# A nanobody against a Bacillus site-specific integrase

The target was a site-specific integrase from an unclassified Bacillus, possibly a single domain of it.

Target sequence: MFLEKLFPHDKKLSIHTVKAYRSDAKTLLSFLTDHSLSFRDIGFPEVKAYNKFIKEKHPAKSSIRKLEVFRRVLDFGYETQFYKAHLSTWISKPISKKG

Starting nanobody, numbered sequentially along the chain: QVQLQESGGGLVQAGGSLRLSCAASGYSDSALGSGWYRQAPGKEREFVAAIPIDGGTKYADSVKGRFTISRDNAKNTVYLQMNSLKPEDTAVYYCAALRIAEGLATYWGQGTQVTVSS

Co-folded model of the target and the binder:
């Protein structure tokens, strides 16, 4: 039932949003693979590199969503002590460097 | 509602083995990363092992070579194989997962007790 797909996400993400987030996660994974890195290798230089890569390669709206996915991954890593540093602070702070 | 449920804890003698499971119940189909924590009485919760979606696992130094984290995506379940158990491994073990479909949220299980007798 097509309309039944709507009621599970009146408080949840739509299927289109979930697909977009999965694509954003694949973008991050491809970046790491292309640089011979895994998630455990991410430090501040890698956060800066990914942020630059996304902003240079993608439109503003897509960049925001892709960086939000990245921030959430870094936050999870920090919360679970996978990362010792709070890496998302480079992303989540207001970026006042406008030029 | 998505919930994580740990199972497989119990009482085991030193040198023995246990396999913990962390199953996602409810409506959910993927995790960007999953991990295991443990907390012994009077101590802070500590990291044990993690498996991100790319499979690049990480372990605490105290469990390397003895514990193995793995994932069965078809069952939406993460495992912790614990071998060569020591009394200092005694703790409540918690799983955690970052899930896409539930708004990129972190989910925690309720914990399972592991007790290793000397």
């Amino acid at each position: 039932m097509f309309l039944e797909k709507l009621f599970p996400h009146d408080k949840k993400l739509s299927i289109h949003t979930v697909k977009a987030y999965r694509s954003d996660a694949k973008t991050l994974l491809s970046f790491l693979t292309d640089h011979s890195l895994s998630f455990r290798d991410i430090g501040f230089p890698e956060v800066k590199a990914y942020n630059k890569f996304i902003k240079e390669k993608h439109p503003a709206k897509s960049s925001i969503r892709k960086l939000e996915v990245f921030r959430r991954v870094l936050d999870f890593g920090y919360e679970t002590q996978f990362y010792k540093a709070h890496l998302s602070t480079w992303i989540s702070k207001p970026i006042s460097k406008k030029g | 509602q998505v919930q994580l449920q740990e199972s497989g804890g119990g009482l085991v003698q030193a040198g023995g083995s246990l396999r913990l499971s962390c199953a996602a119940s409810g409506y959910s189909d993927s995790a960007l990363g999953s991990g295991w924590y443990r907390q012994a009485p009077g101590k802070e919760r500590e990291f044990v092992a993690a498996i991100p979606i790319d499979g690049g696992t990480k372990y605490a130094d105290s469990v390397k070579g003895r514990f193995t984290i793995s994932r069965d995506n078809a069952k939406n379940t993460v495992y912790l194989q614990m071998n060569s158990l020591k009394p200092e491994d005694t703790a409540v073990y918690y799983c955690a997962a970052l899930r896409i479909a539930e708004g990129l949220a972190t989910y925690w299980g309720q914990g399972t007790q592991v007790t290793v007798s000397s």

All structures and binding outcomes here were predicted computationally, not measured.

## CDR3 and the target helices

Trial 1 changed the binder by L98M, and the complex was predicted to form less readily. In CDR3, L98 had rested against target V73 and F76, a greasy surface well suited to leucine. The more flexible methionine yielded no reliable pose, so the starting design remained the incumbent.

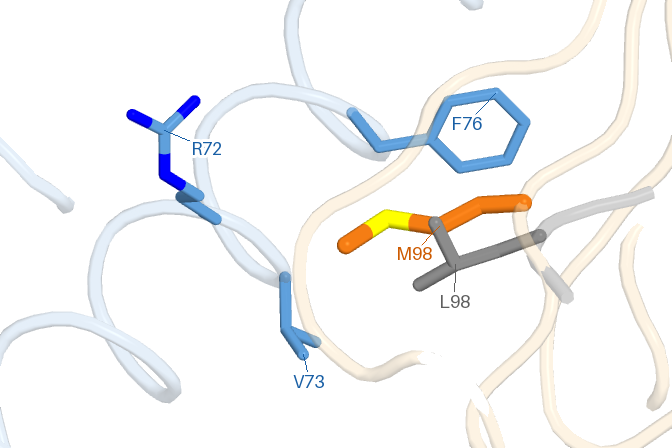
L98M beside target R72, V73 and F76, with the old side chain gray, the new one orange and target residues blue. The close-ups each come from a single predicted structure, whose polar contacts are dashed; some don't hold up in repeat predictions, and the text doesn't count them.

In trial 2, predicted affinity following P52Y/I53L/T106I turned out lower. In CDR2, P52 had lain against target F39 and F82, and I53 against F39, while T106 in CDR3 touched F76 and hydrogen-bonded to E79. Isoleucine cannot make that bond, but with an uncertain pose and simultaneous changes, no single culprit emerged.

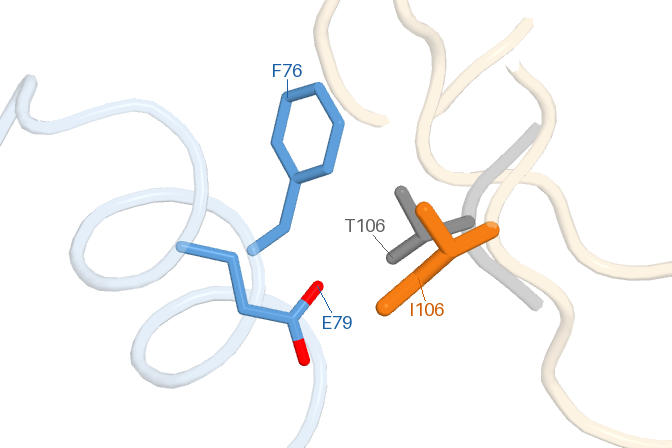
T106I laid onto the earlier pose, with target F76 and E79.

Once A105W was introduced in trial 3, the modelled interaction strengthened, giving a new incumbent. Neither alanine nor tryptophan held a steady target contact at this CDR3 position. The pose shifted, and the backbone of binder G103 lost its hydrogen bond to target R72. These contacts did not explain the gain.

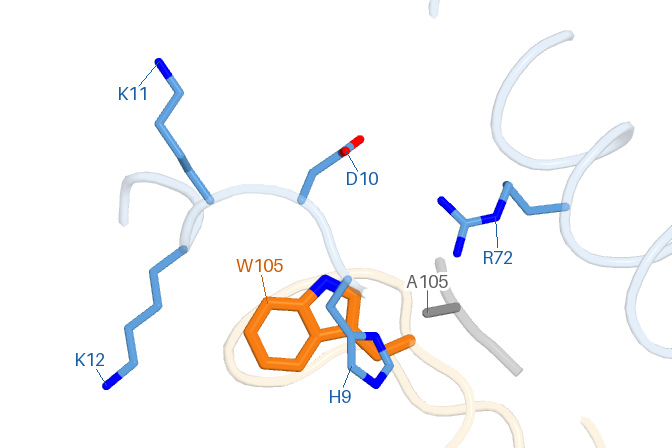
A105W with target H9, D10, K11, K12 and R72.

When trial 4 put G56T/A101R/G103S into the incumbent, predicted binding was greatly weakened. The original residues had only grazed the target: G56 at R40 and F82, A101 at V18, and G103 at L13. The variant could not be placed reliably. Added bulk or lost glycine flexibility may have contributed.

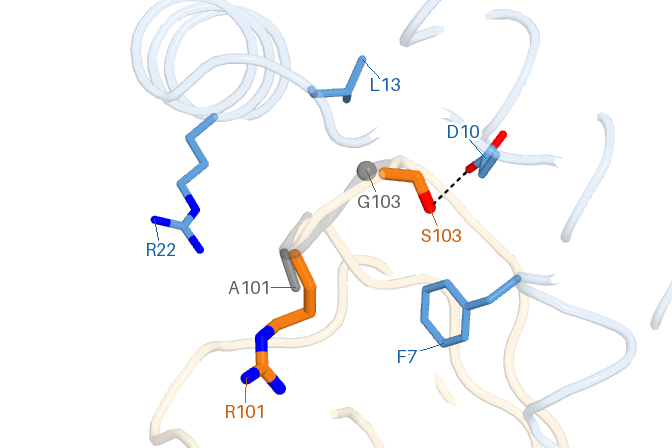
A101R/G103S with target F7, D10, L13 and R22.

With T106V, in trial 5, the complex was expected to form far less readily. T106 had leaned on target F76, and valine, though nearly the same shape, gave no dependable pose. Both this and the earlier isoleucine removed the hydroxyl, suggesting that it mattered, although its bond to target E79 was already absent from the incumbent.

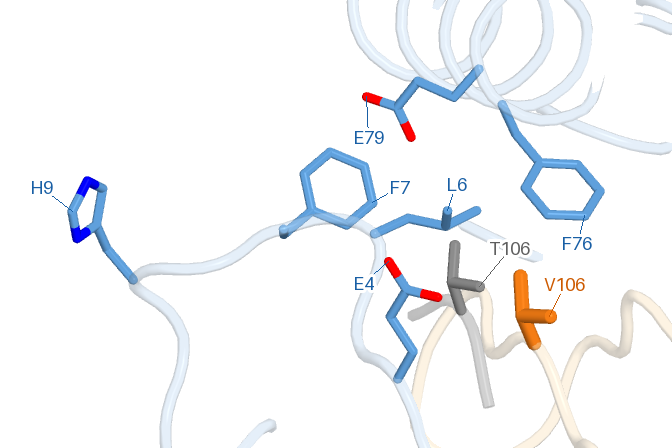
T106V with target E4, L6, F7, H9, F76 and E79.

Computed affinity following A96K, in trial 6, came out much lower. A96, at the base of CDR3, had just brushed target F76. The pose became uncertain, perhaps because a long, charged side chain was hard to accommodate beside that aromatic ring.

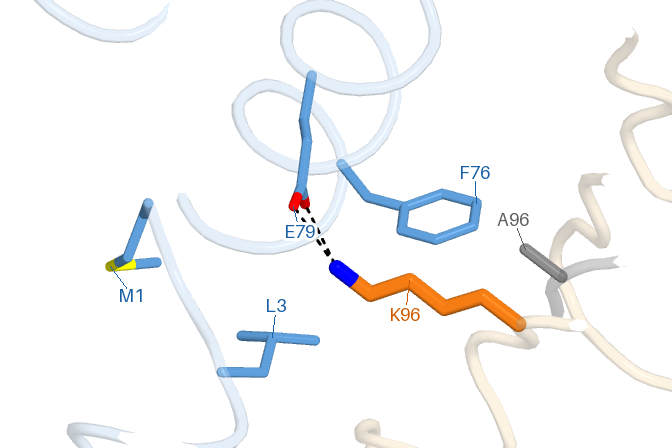
A96K with target M1, L3, F76 and E79.

Once trial 7 introduced L104I, the predicted interaction weakened sharply. Binder L104 had nestled against target Y21, V69 and R72, whereas isoleucine left the docking unresolved. Since both are hydrophobic, branching next to the backbone may have been the difficulty.

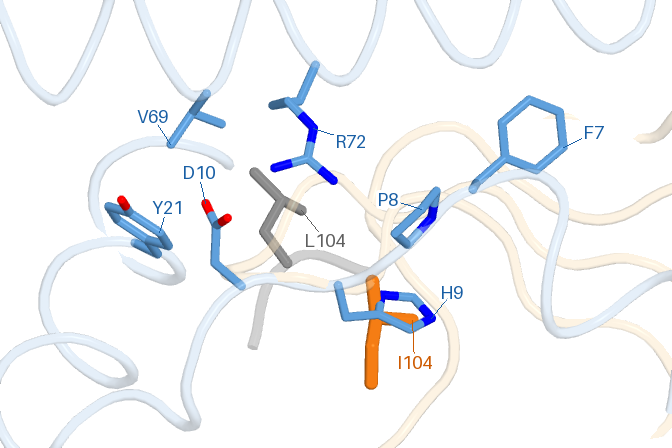
L104I laid onto the earlier pose, with target F7, P8, H9, D10, Y21, V69 and R72.

When L98F entered the incumbent in trial 8, modelled binding was much impaired. Leucine's fit against target V73 and F76 gave way to an unreliable pose. A broad, rigid ring probably suited that spot less well than an aliphatic chain.

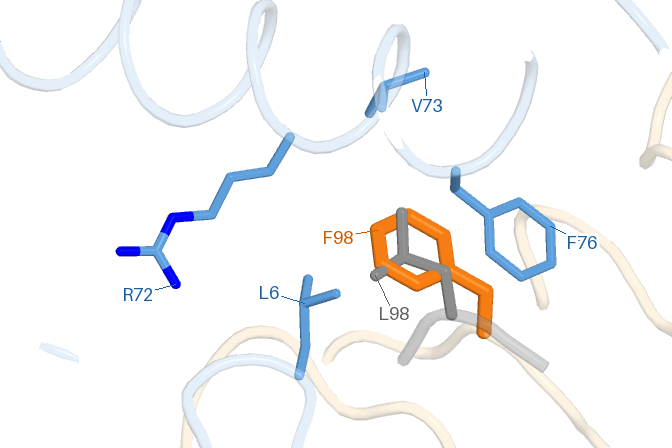
L98F with target L6, R72, V73 and F76.

With G103F, in trial 9, the complex was predicted to form far less readily. The glycine had scarcely reached target L13, and phenylalanine produced no convincing placement. Together with trial 4, this suggested that CDR3 needed glycine's small size or backbone freedom here.

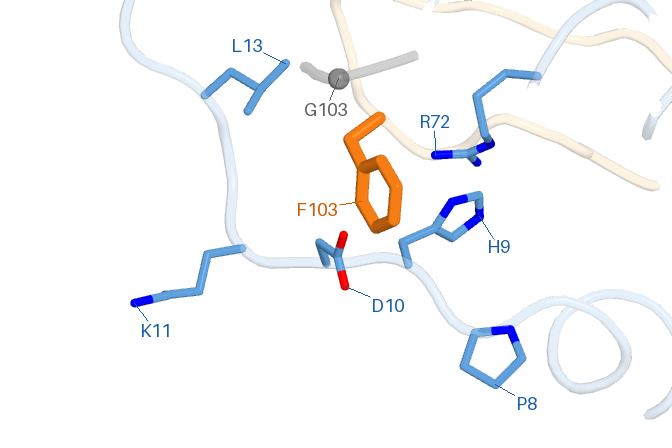
G103F laid onto the earlier pose, with target P8, H9, D10, K11, L13 and R72.

## CDR1 and CDR2 around target F39

In trial 10, predicted affinity following S28D/G56S turned out higher, and both changes were carried forward. Position 28 in CDR1 had no steady contact before or after. In CDR2, where glycine had only skimmed the surface, S56 lay against target R40 and hydrogen-bonded to the backbone of F39 and R40. The pose shifted, also bringing framework F47 onto target T80. Serine's small polar side chain was the likelier contributor, but it was never tested alone.

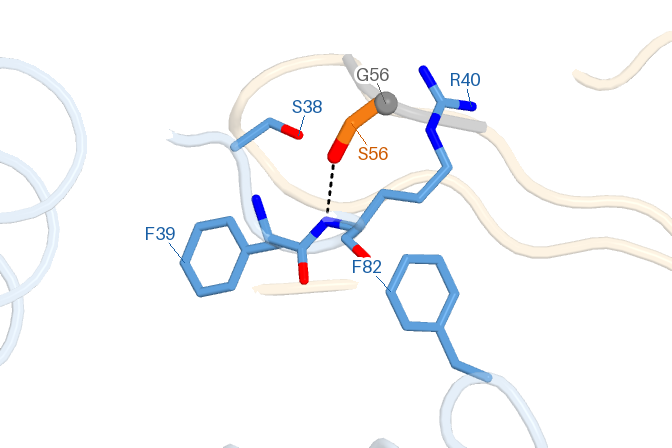
G56S with target S38, F39, R40 and F82.

Once G33M was introduced in trial 11, the computed interaction strengthened, and this design became the incumbent. The CDR1 glycine had made only glancing contact with target F76, but methionine reached F39, V73, F76, G77 and F82. Its pliable, nonpolar chain apparently filled a hydrophobic hollow that glycine had left empty. Binder A96 also settled onto target F76, and W105 onto K12.

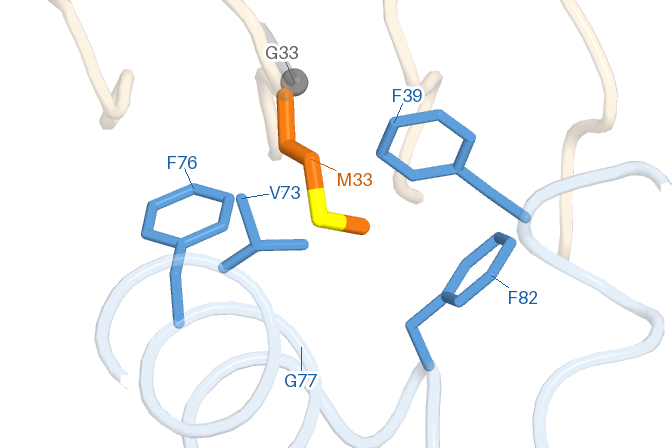
G33M with target F39, V73, F76, G77 and F82.

When trial 12 brought L32Y/G35R/T57K into the incumbent, predicted binding was severely weakened. Binder L32 had rested on target A25, G35 had sat at the edge of F76, and the backbone of T57 had hydrogen-bonded to R40. No trustworthy pose remained. Arginine beside a hydrophobic patch and lysine near target R40 were both plausible liabilities, as was tyrosine's bulk.

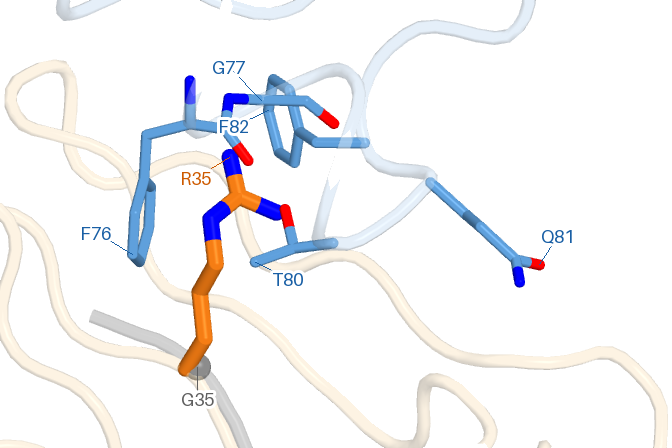
G35R laid onto the earlier pose, with target F76, G77, T80, Q81 and F82.

With S56R, in trial 13, the complex was expected to form less readily. Arginine touched target S38 but gave up serine's packing and backbone hydrogen bond at R40. It also put a positive charge close to that residue, probably causing repulsion. Elsewhere, binder L98 lost contact with target R72, and W105 with K12.

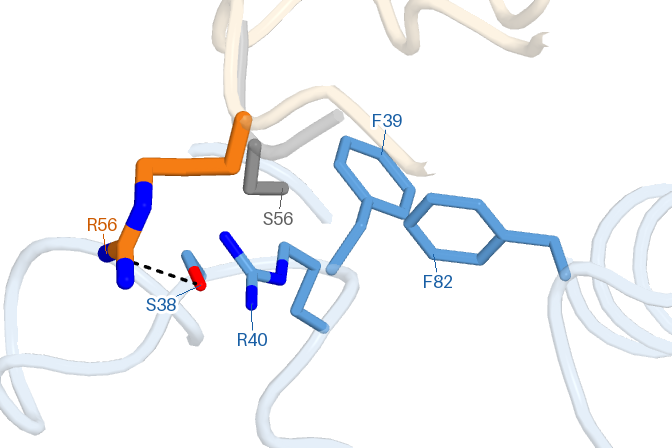
S56R with target S38, F39, R40 and F82.

## The CDR3 face and the CDR2 edge

In trial 14, modelled affinity following L98M/R99I/L104M turned out higher, making this the incumbent. M98 kept leucine's contacts with target R72, V73 and F76, position 99 remained without a steady partner, and M104 let go of Y21, V69 and R72.

As the pose shifted, binder W105 left target K12 for Y21, and binder I100 left V18. Binder D28 gained a salt bridge to target R22, and the backbone of framework R45 hydrogen-bonded to Q81. The benefit may have come from this rearrangement, but no single change could be credited. L98M had been unfavorable alone in the starting design, so its effect seemed to depend on its surroundings.

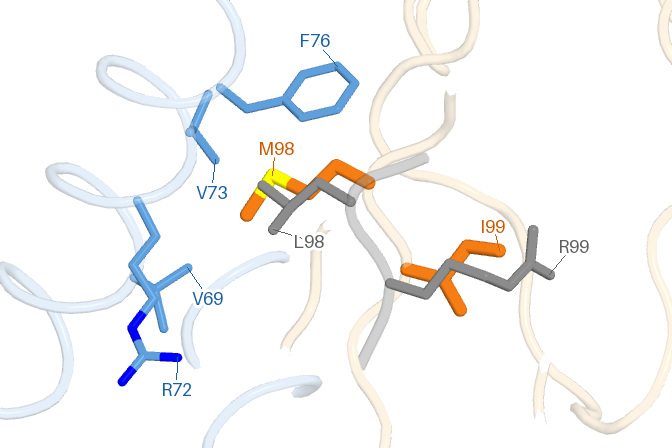
L98M/R99I with target V69, R72, V73 and F76.

Once P52Y was introduced by itself in trial 15, the predicted interaction weakened markedly. Tyrosine kept proline's contacts with target F39 and F82 and added R40 and Y83, while binder M33 gained V73. However, the framework lost both the R45 bond to target Q81 and the packing of W108 on T80. The larger ring, or the loss of proline's rigidity, may have unsettled the wider interface.

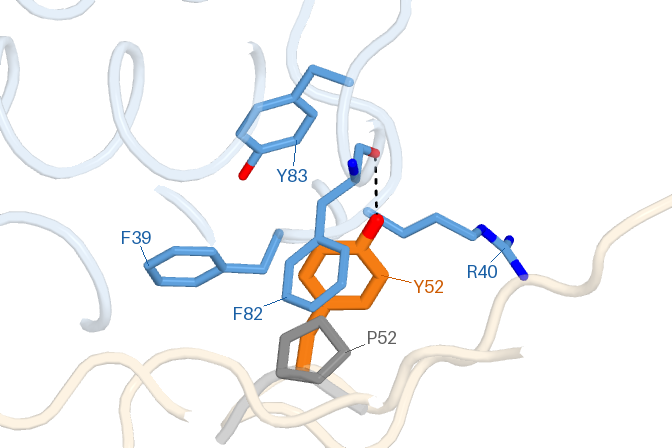
P52Y with target F39, R40, F82 and Y83.

When D54N was put into the incumbent in trial 16, computed binding was weakened. Binder D54 had lain against target S38 and F39 and hydrogen-bonded to the F39 backbone, whereas asparagine hardly reached either. Binder S56 lost its bond to the target R40 backbone, and the same framework contacts disappeared as in trial 15. A carboxylate accepts hydrogen bonds more strongly than an amide and probably anchored CDR2 better.

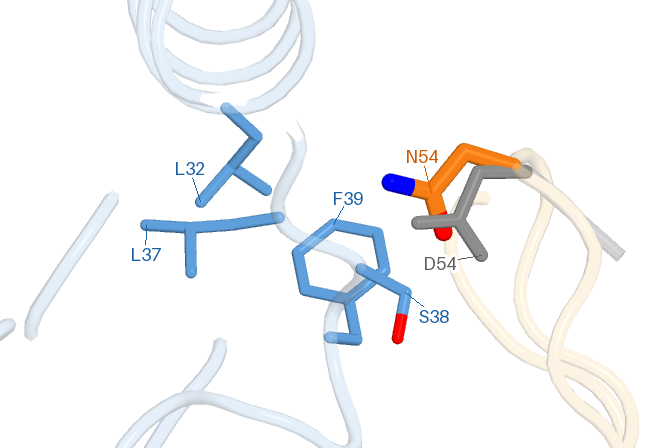
D54N with target L32, L37, S38 and F39.

With M104R, in trial 17, the complex was predicted to form about as readily. Methionine had lacked a steady partner, while arginine lay against target H9 and hydrogen-bonded to it. The new contact brought no clear advantage, and M104 stayed.

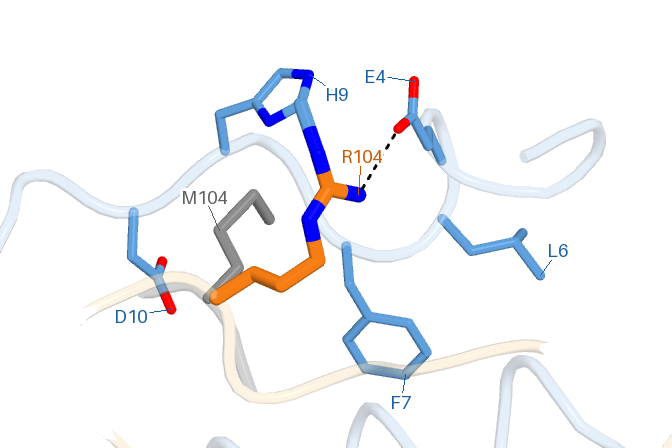
M104R with target E4, L6, F7, H9 and D10.

## The interface as a whole

The best design came from trial 14 and carried S28D/G33M/G56S/L98M/R99I/L104M/A105W. It was predicted to bind far better than the starting nanobody, with a confidently modelled interface.

Final sequence: QVQLQESGGGLVQAGGSLRLSCAASGYDDSALMSGWYRQAPGKEREFVAAIPIDGSTKYADSVKGRFTISRDNAKNTVYLQMNSLKPEDTAVYYCAAMIIAEGMWTYWGQGTQVTVSS

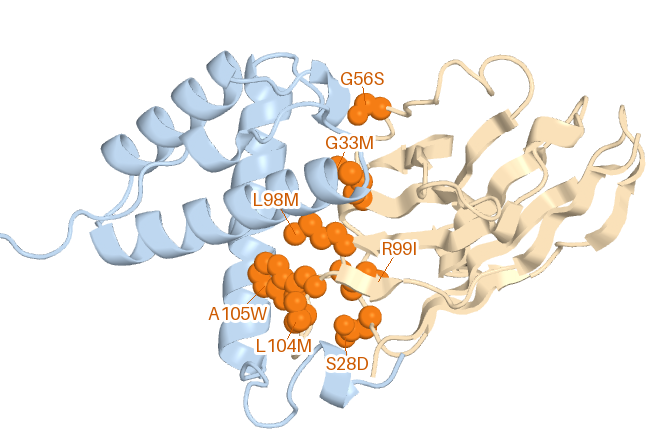
The final complex, with the target pale blue, the binder pale orange and side chains that differ from the start as orange spheres.

The predictions favored nonpolar coverage of target F39, V73, F76 and F82, supplied by binder M33, compact P52, I53 and an aliphatic residue at 98. Next to this patch, binder W105 ended up against target Y21, V69 and R72, and I100 against Y21 and R22. Position 104, once out of contact, tolerated either methionine or arginine.

Around that core, the models favored hydrogen-bonding groups at the target's F39 and R40 backbone, namely binder D54 and a small serine at 56. Acidic binder residues 28 and 29 paired with target R22, while framework Y37, R45, F47 and W108 held T80 to F82.

The predictions argued against positive charge near target R40 or F76, aromatic rings at binder 52, 98 or 103, isoleucine at 104, and removal of the D54 carboxylate or T106 hydroxyl. Extra contacts were not enough on their own: those that came at the expense of the existing fit accompanied weaker predicted binding.